User: How can a nanobody grip a site made of helices and loops, where acidic and basic side chains lie mixed with a few hydrophobic ones? The target is muconolactone Delta-isomerase.

Target sequence: MALFHVRMDVAIPRDLDPKVRDETIAKEKAYSQELQRSGKWPEIWRIVGQYSNISIFDVESADELHEILWNLPLFPYMNIEIMPLTKHGSDVK

Starting nanobody: QVQLVESGGGLVQAGGSLRLSCAASGFTFSTKDMAWYRQAPGKEREWVAAISTSGRTAKYADSVKGRFTISRDNAKNTVYLQMNSLKPEDTAVYYCYVITPDGYWGQGTQVTVSA

Expert: Charged and polar groups are comfortable in water, so a binder that covers them has to offer replacement partners while also fitting the greasy surface between them. All the structures and binding effects discussed here come from computation, with none measured in a laboratory. Residues are numbered sequentially along each chain, without an antibody numbering scheme.

User: Call the best design so far the reference. The first round makes two changes to the binder, Ser54Ala and Tyr97Leu. Does binding go down?

Expert: No, predicted binding goes up, and this design becomes the reference. In CDR2, Ser54 grazes target Glu60, while alanine has no steady partner. In CDR3, leucine rests against target Glu34, as tyrosine does. Binder Ala50 also gains contact with target Arg37, and binder Lys59 loses target Ser38. The smaller side chains may let the surfaces settle together, but neither change can be credited alone.

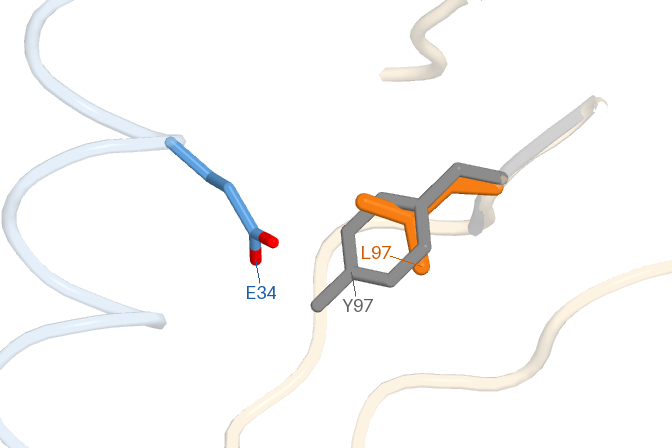
Tyr97Leu beside target Glu34, with the old side chain in gray, the new one in orange and the target in blue. Dashes in these pictures mark polar contacts in a single prediction; the text follows the consensus of the predictions, so the two can differ.

User: Is it true that Leu97Phe with Pro101Trp binds more poorly than the reference?

Expert: Yes, far more poorly in the prediction. In the reference, Leu97 meets target Glu34, and Pro101 of CDR3 nestles against target Tyr31, Asn71 and Pro73. The variant cannot be placed on the target with confidence. Two large rings may crowd the interface, though their effects cannot be separated.

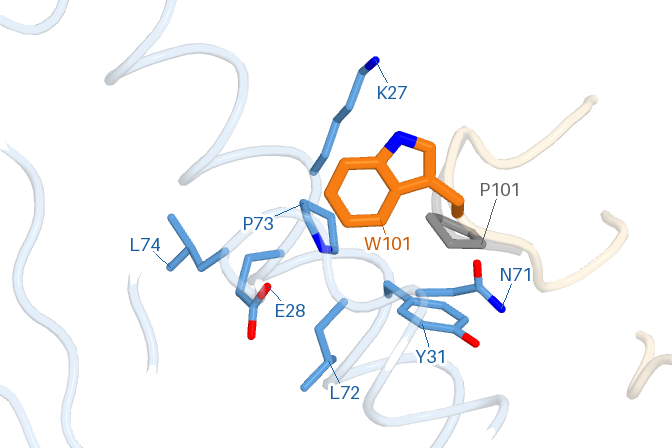
Pro101Trp laid onto the earlier pose, among target residues including Tyr31, Asn71 and Pro73.

User: What does Thr100Asn do to affinity?

Expert: It reduces predicted affinity. Thr100 in CDR3 only brushes target Tyr31 and Glu34, and asparagine keeps just the light touch on Tyr31. So small a difference hardly explains the loss; threonine's branched side chain may help shape the loop.

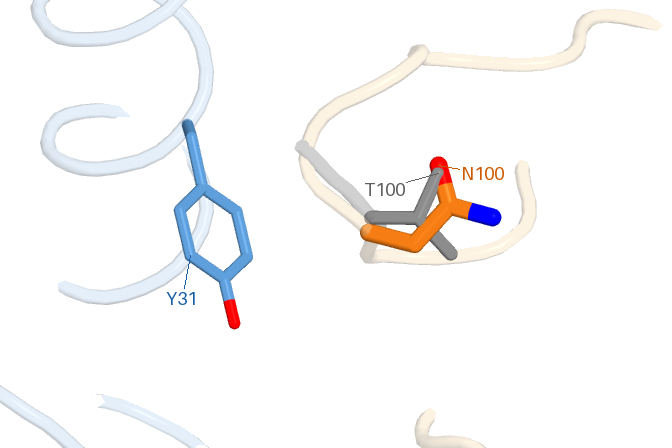
Thr100Asn beside target Tyr31.

User: Is Ile99Tyr likely to hurt the interaction?

Expert: Yes, it is expected to hurt badly. Ile99 in CDR3 lies against Tyr31, Glu34 and Leu35 on a target helix, where a compact hydrocarbon can cover nonpolar surface. With tyrosine, no reliable binding arrangement emerges, which suggests that the long, polar-tipped ring fits poorly.

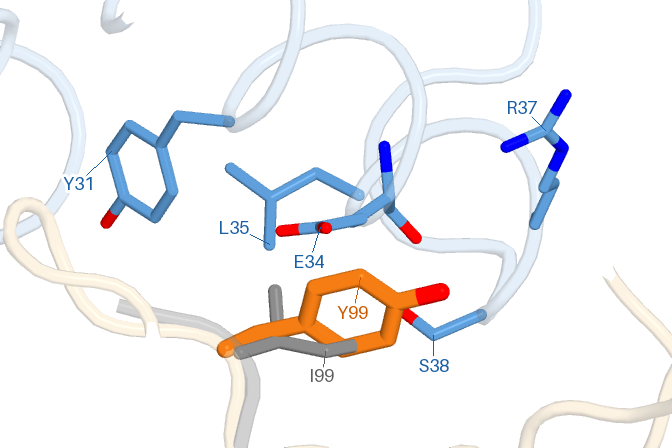
Ile99Tyr laid onto the earlier pose, near target Tyr31, Glu34 and Leu35.

User: Which better describes Lys32Ala, a stronger binder than the reference or a weaker one?

Expert: A much weaker one, as modelled. Lys32 in CDR1 forms a salt bridge with target Glu67. Alanine has neither the charge nor the reach for that, and the variant has no convincing placement. Losing the bridge is a plausible cause, though an effect on the loop itself is also possible.

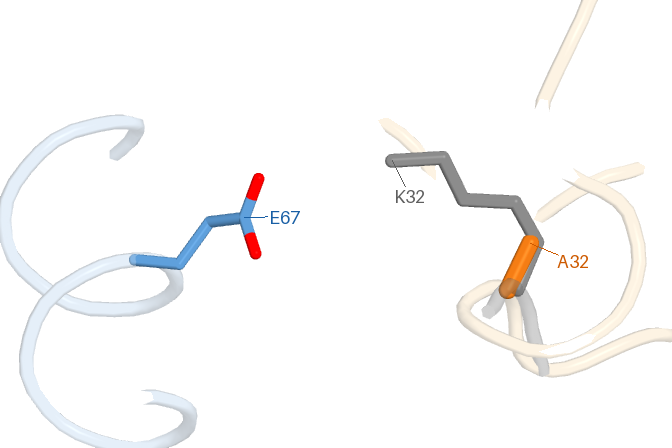
Lys32Ala with target Glu67.

User: Is Asp102Trp better, worse or the same for binding?

Expert: Far worse, by prediction. Asp102 in CDR3 pairs with target Lys27, and with tryptophan the binder's position becomes uncertain. The change both removes a charge and adds a very large ring, and this round cannot tell which matters.

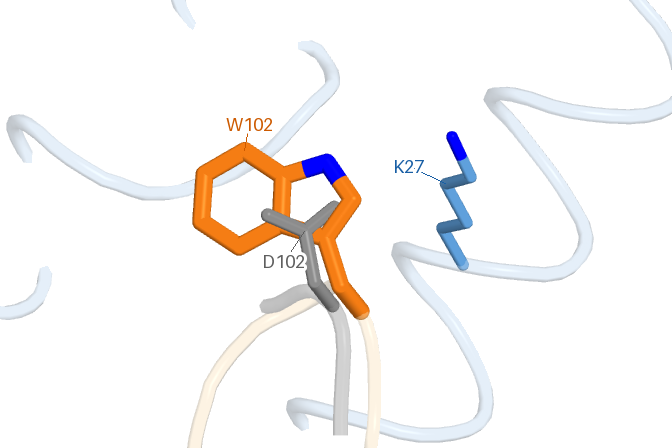
Asp102Trp with target Lys27.

User: After Thr100Tyr, does binding go down?

Expert: Yes, computed binding falls steeply. Threonine only skims target Tyr31 and Glu34, yet tyrosine leaves no dependable model of the complex. As with asparagine, the loop's shape may be disturbed. A residue with little target contact is not necessarily free to vary.

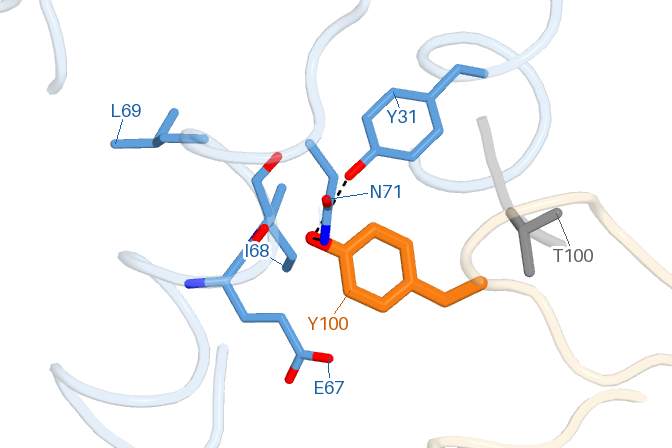
Thr100Tyr with target Tyr31, Glu67, Ile68, Leu69 and Asn71.

User: Would a colleague be correct to say that Ala50Pro binds more poorly than the reference?

Expert: Yes, according to the prediction. Ala50 in CDR2 sits against target Arg37 and Ser38, while proline keeps only Ser38. Binder Lys59 also loses Arg37, and binder Lys32 loses its bridge to target Glu67. Proline restricts the backbone and lacks an amide hydrogen, so it may displace its neighbours.

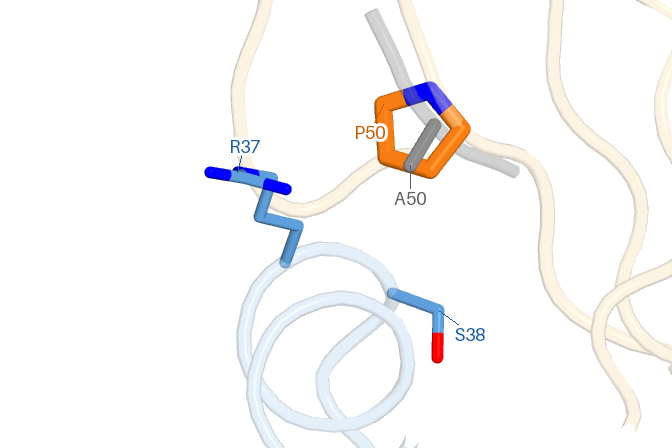
Ala50Pro beside target Arg37 and Ser38.

User: What do Asp33Tyr and Ile99Trp together do to affinity?

Expert: They greatly reduce predicted affinity. Asp33 in CDR1 hydrogen-bonds to target Ser38 and forms a salt bridge with target Lys40, despite the like charge of target Glu64 nearby. Ile99 covers target Tyr31, Glu34 and Leu35. With aromatics at both positions, no trustworthy pose appears. Lost charge pairing, crowding or both could be responsible.

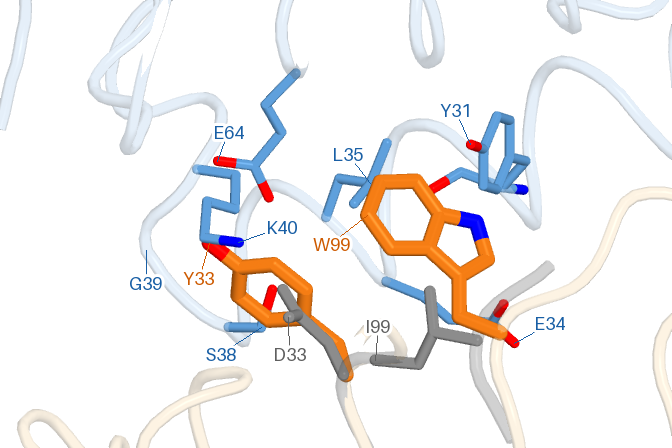
Asp33Tyr and Ile99Trp laid onto the earlier pose, near target Tyr31, Leu35, Ser38 and Lys40.

User: Is Ile99Leu likely to hurt the interaction?

Expert: Yes, the predicted harm is large. Leucine matches isoleucine in size and greasiness but branches one carbon farther out, and the fit against target Tyr31, Glu34 and Leu35 gives way to an uncertain placement. Together with the tyrosine result, this suggests that the position depends on isoleucine's particular shape.

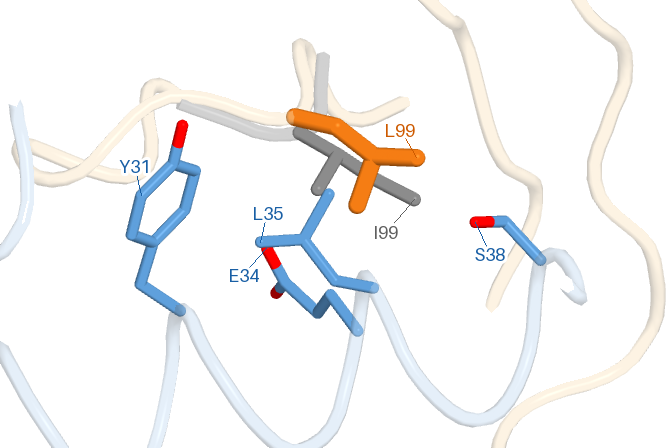
Ile99Leu with target Tyr31, Glu34, Leu35 and Ser38.

User: Does Lys59Asn make a stronger binder or a weaker one?

Expert: A stronger one in the prediction, and it becomes the reference. Lys59 in CDR2 leans on target Arg37, whereas asparagine hydrogen-bonds to that residue's backbone. A short neutral amide probably suits this spot because it makes a directed bond and avoids setting one positive charge beside another.

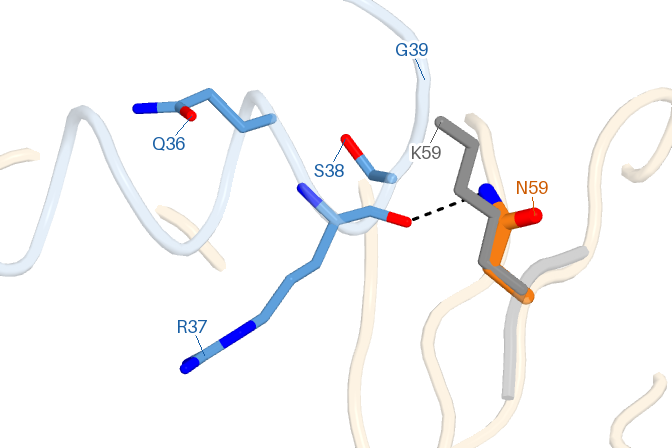
Lys59Asn with target Gln36, Arg37, Ser38 and Gly39.

User: Is Thr53Ser better, worse or the same?

Expert: Better for predicted binding, so it joins the reference. Thr53 in CDR2 makes only glancing contact with target Lys40, Glu60 and Glu64, while serine forms a hydrogen bond to Lys40. Shedding the methyl group may free the hydroxyl to turn toward the lysine.

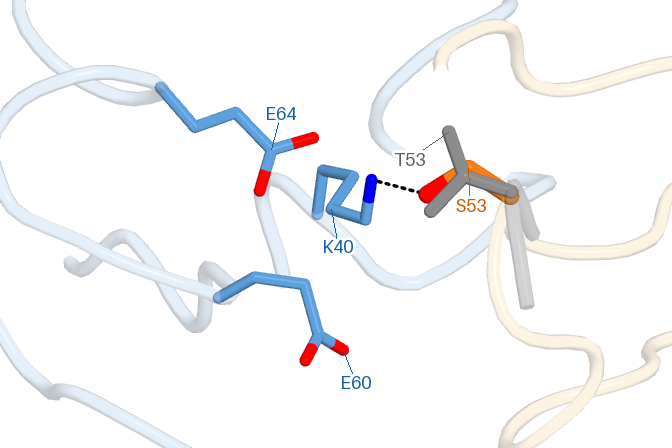
Thr53Ser with target Lys40, Glu60 and Glu64.

User: After Pro101Leu, does binding go down?

Expert: Yes, modelled binding drops sharply. Proline touches target Tyr31, Asn71 and Pro73, but leucine finds no lasting contact. Binder Tyr37, in the framework, loses its hydrogen bond to target Glu34, binder Leu97 also leaves Glu34, and binder Ile99 leaves Tyr31. Binder Thr100 gains contact with target Tyr31 and Leu35, without making up the loss. Proline's rigid ring may hold CDR3 in register.

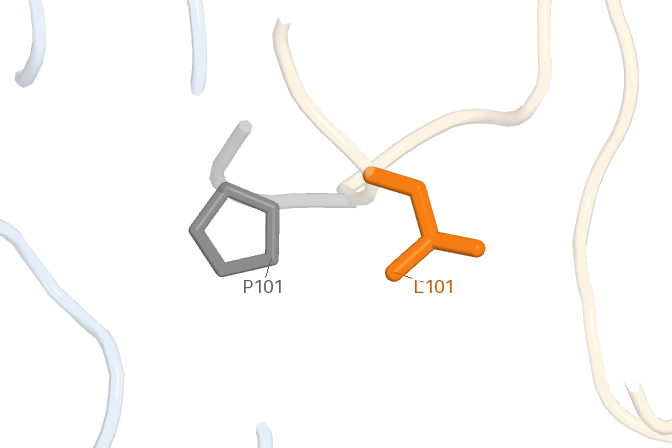
Pro101Leu with the old binder laid onto the new pose and no target residue close enough to draw.

User: Is it true that Arg56Lys binds more poorly than the reference?

Expert: Yes, predicted binding is far poorer. Arg56 in CDR2 forms a salt bridge with target Glu60. Lysine keeps the charge but holds no steady contact, and binder Ile99 loses target Tyr31 too. Arginine's longer reach and broad, hydrogen-bonding tip seem to matter here.

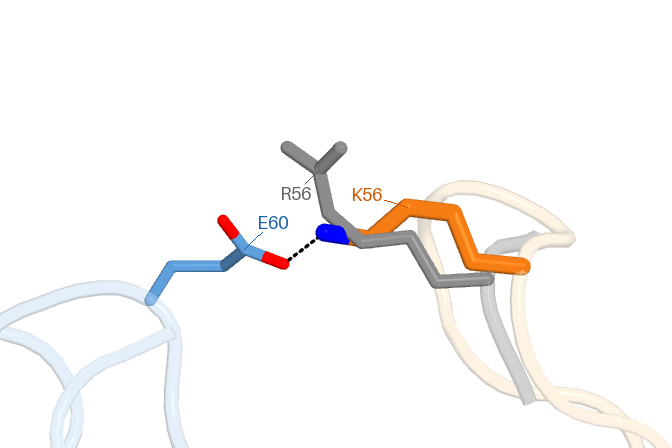
Arg56Lys with target Glu60.

User: What do Asp33Leu and Ile99Phe do to affinity?

Expert: They cut computed affinity heavily, and no credible complex emerges. Leucine cannot reproduce aspartate's polar bonds to target Ser38 and Lys40, and phenylalanine puts a flat ring where isoleucine fits the target helix. Because single changes at position 99 already do so much damage, this pair says little about position 33 alone.

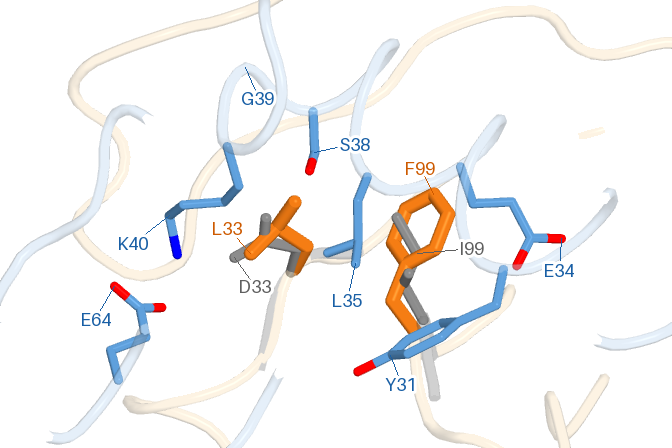
Asp33Leu and Ile99Phe laid onto the earlier pose, near target Tyr31, Leu35, Ser38 and Lys40.

User: Is Asp102Phe likely to hurt the interaction?

Expert: No, it is expected to stay about the same, and the reference keeps aspartate. Phenylalanine gives up the bridge to target Lys27 and finds no regular partner. Meanwhile, binder Lys32 regains its bridge to target Glu67, which the current reference lacks, and that may compensate. Lost charge alone therefore seems unlikely to explain the tryptophan result, although that round starts from a different reference.

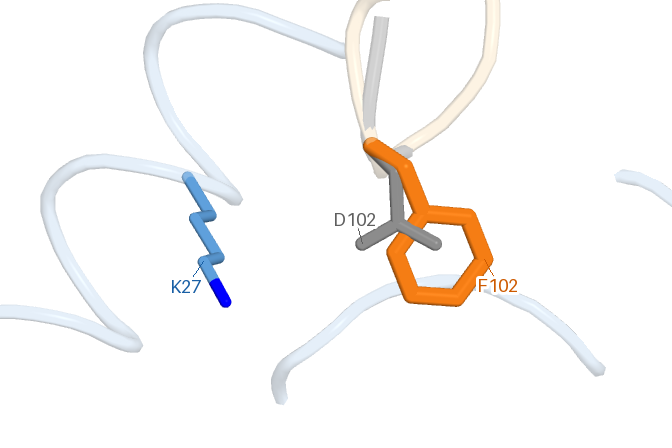
Asp102Phe with target Lys27.

User: Which describes Asp33Thr with Thr100Ser, stronger or weaker?

Expert: Much weaker, as predicted. Threonine at 33 merely grazes target Ser38, Lys40 and Glu64, without aspartate's hydrogen bond or salt bridge, while position 100 brushes target Tyr31 either way. Binder Ser53 loses its bond to Lys40, binder Ala50 loses target Arg37, and binder Asn59 shifts its backbone partner from Arg37 to Ser38. New links from binder Lys32 to target Glu67 and binder Ser52 to target Glu60 do not compensate. The contacts point toward Asp33, but Thr100Ser may contribute.

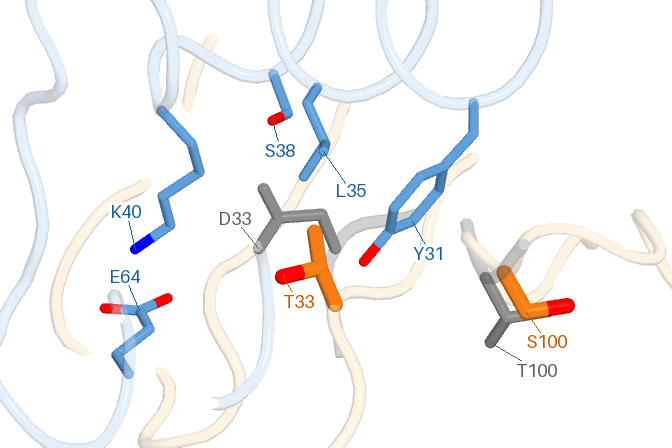
Asp33Thr and Thr100Ser with target Tyr31, Leu35, Ser38, Lys40 and Glu64.

User: Is Pro101Tyr better, worse or the same?

Expert: Worse for predicted binding. Tyrosine keeps contact with target Tyr31 and Asn71 but loses Pro73. Its ring appears to replace some of proline's packing, which may be why it costs less than leucine, but it cannot constrain the backbone in the same way.

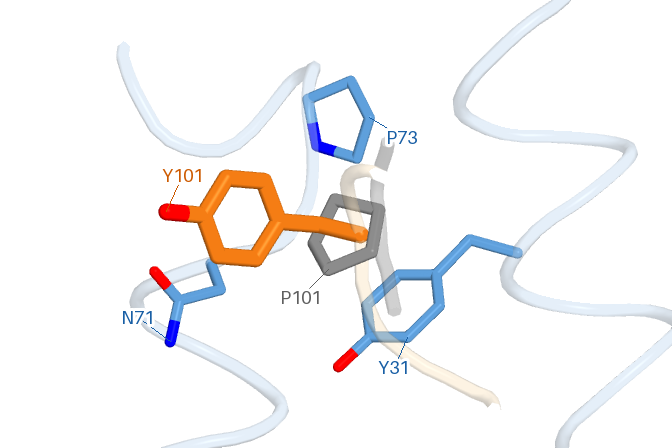
Pro101Tyr with target Tyr31, Asn71 and Pro73.

User: After Ala54Gly, does binding go down?

Expert: No, computed binding stays about level, and the reference keeps alanine. Ala54 has only a faint contact with target Glu60, and glycine has no steady one. Salt bridges appear from binder Lys32 to target Glu67 and from binder Arg56 to target Asp58, without a clear net benefit.

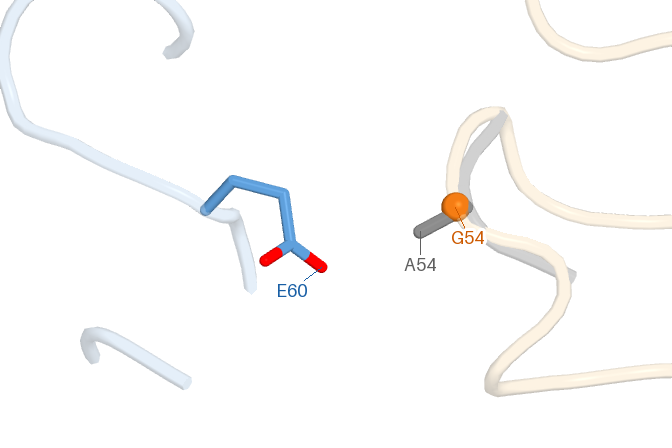
Ala54Gly with target Glu60.

User: Which design comes out best overall?

Expert: The one carrying Thr53Ser, Ser54Ala, Lys59Asn and Tyr97Leu. It is predicted to bind far better than the starting nanobody, with moderate confidence in its modelled interface.

Final sequence: QVQLVESGGGLVQAGGSLRLSCAASGFTFSTKDMAWYRQAPGKEREWVAAISSAGRTANYADSVKGRFTISRDNAKNTVYLQMNSLKPEDTAVYYCLVITPDGYWGQGTQVTVSA

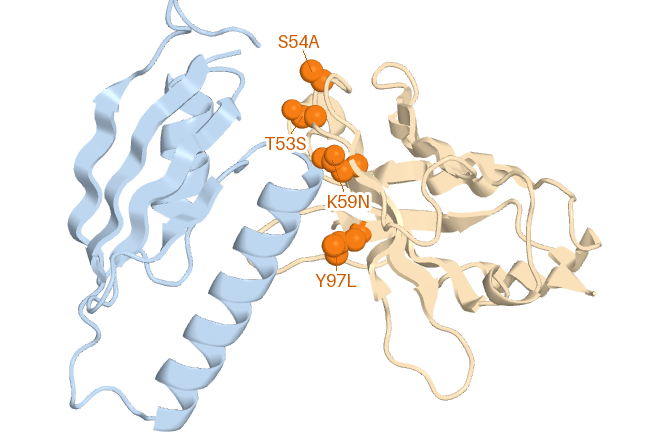
The whole final complex, with the target in pale blue, the binder in pale orange and the side chains that differ from the start as orange spheres.

User: What does this target want from a binder?

Expert: The predictions favor closely fitted nonpolar side chains in CDR3: isoleucine at 99 against target Tyr31, Glu34 and Leu35, and proline at 101 against target Tyr31, Asn71 and Pro73, with threonine kept between them. Leucine at 97 lies against Glu34, though its benefit is seen only together with alanine at 54.

Around that patch, they favor polar groups of suitable reach. Binder Asp33 engages target Ser38 and Lys40, binder Ser53 also bonds to Lys40, binder Arg56 pairs with target Glu60, and binder Asn59 meets the backbone of target Arg37. The binder's small Ala50 and framework Trp47 also rest against Arg37, while its Tyr37 hydrogen-bonds to target Glu34 and Arg37; those two framework residues are untested. Binder Lys32 looks worth keeping, although its salt bridge comes and goes.

The predictions tolerate glycine at 54 and phenylalanine at 102. They disfavor aromatic rings at 99 through 101, tryptophan at 102, proline at 50 and leucine at 101. Even leucine for Ile99 or lysine for Arg56 carries a large predicted cost, so matching a side chain's greasiness or charge appears insufficient here without also matching its shape.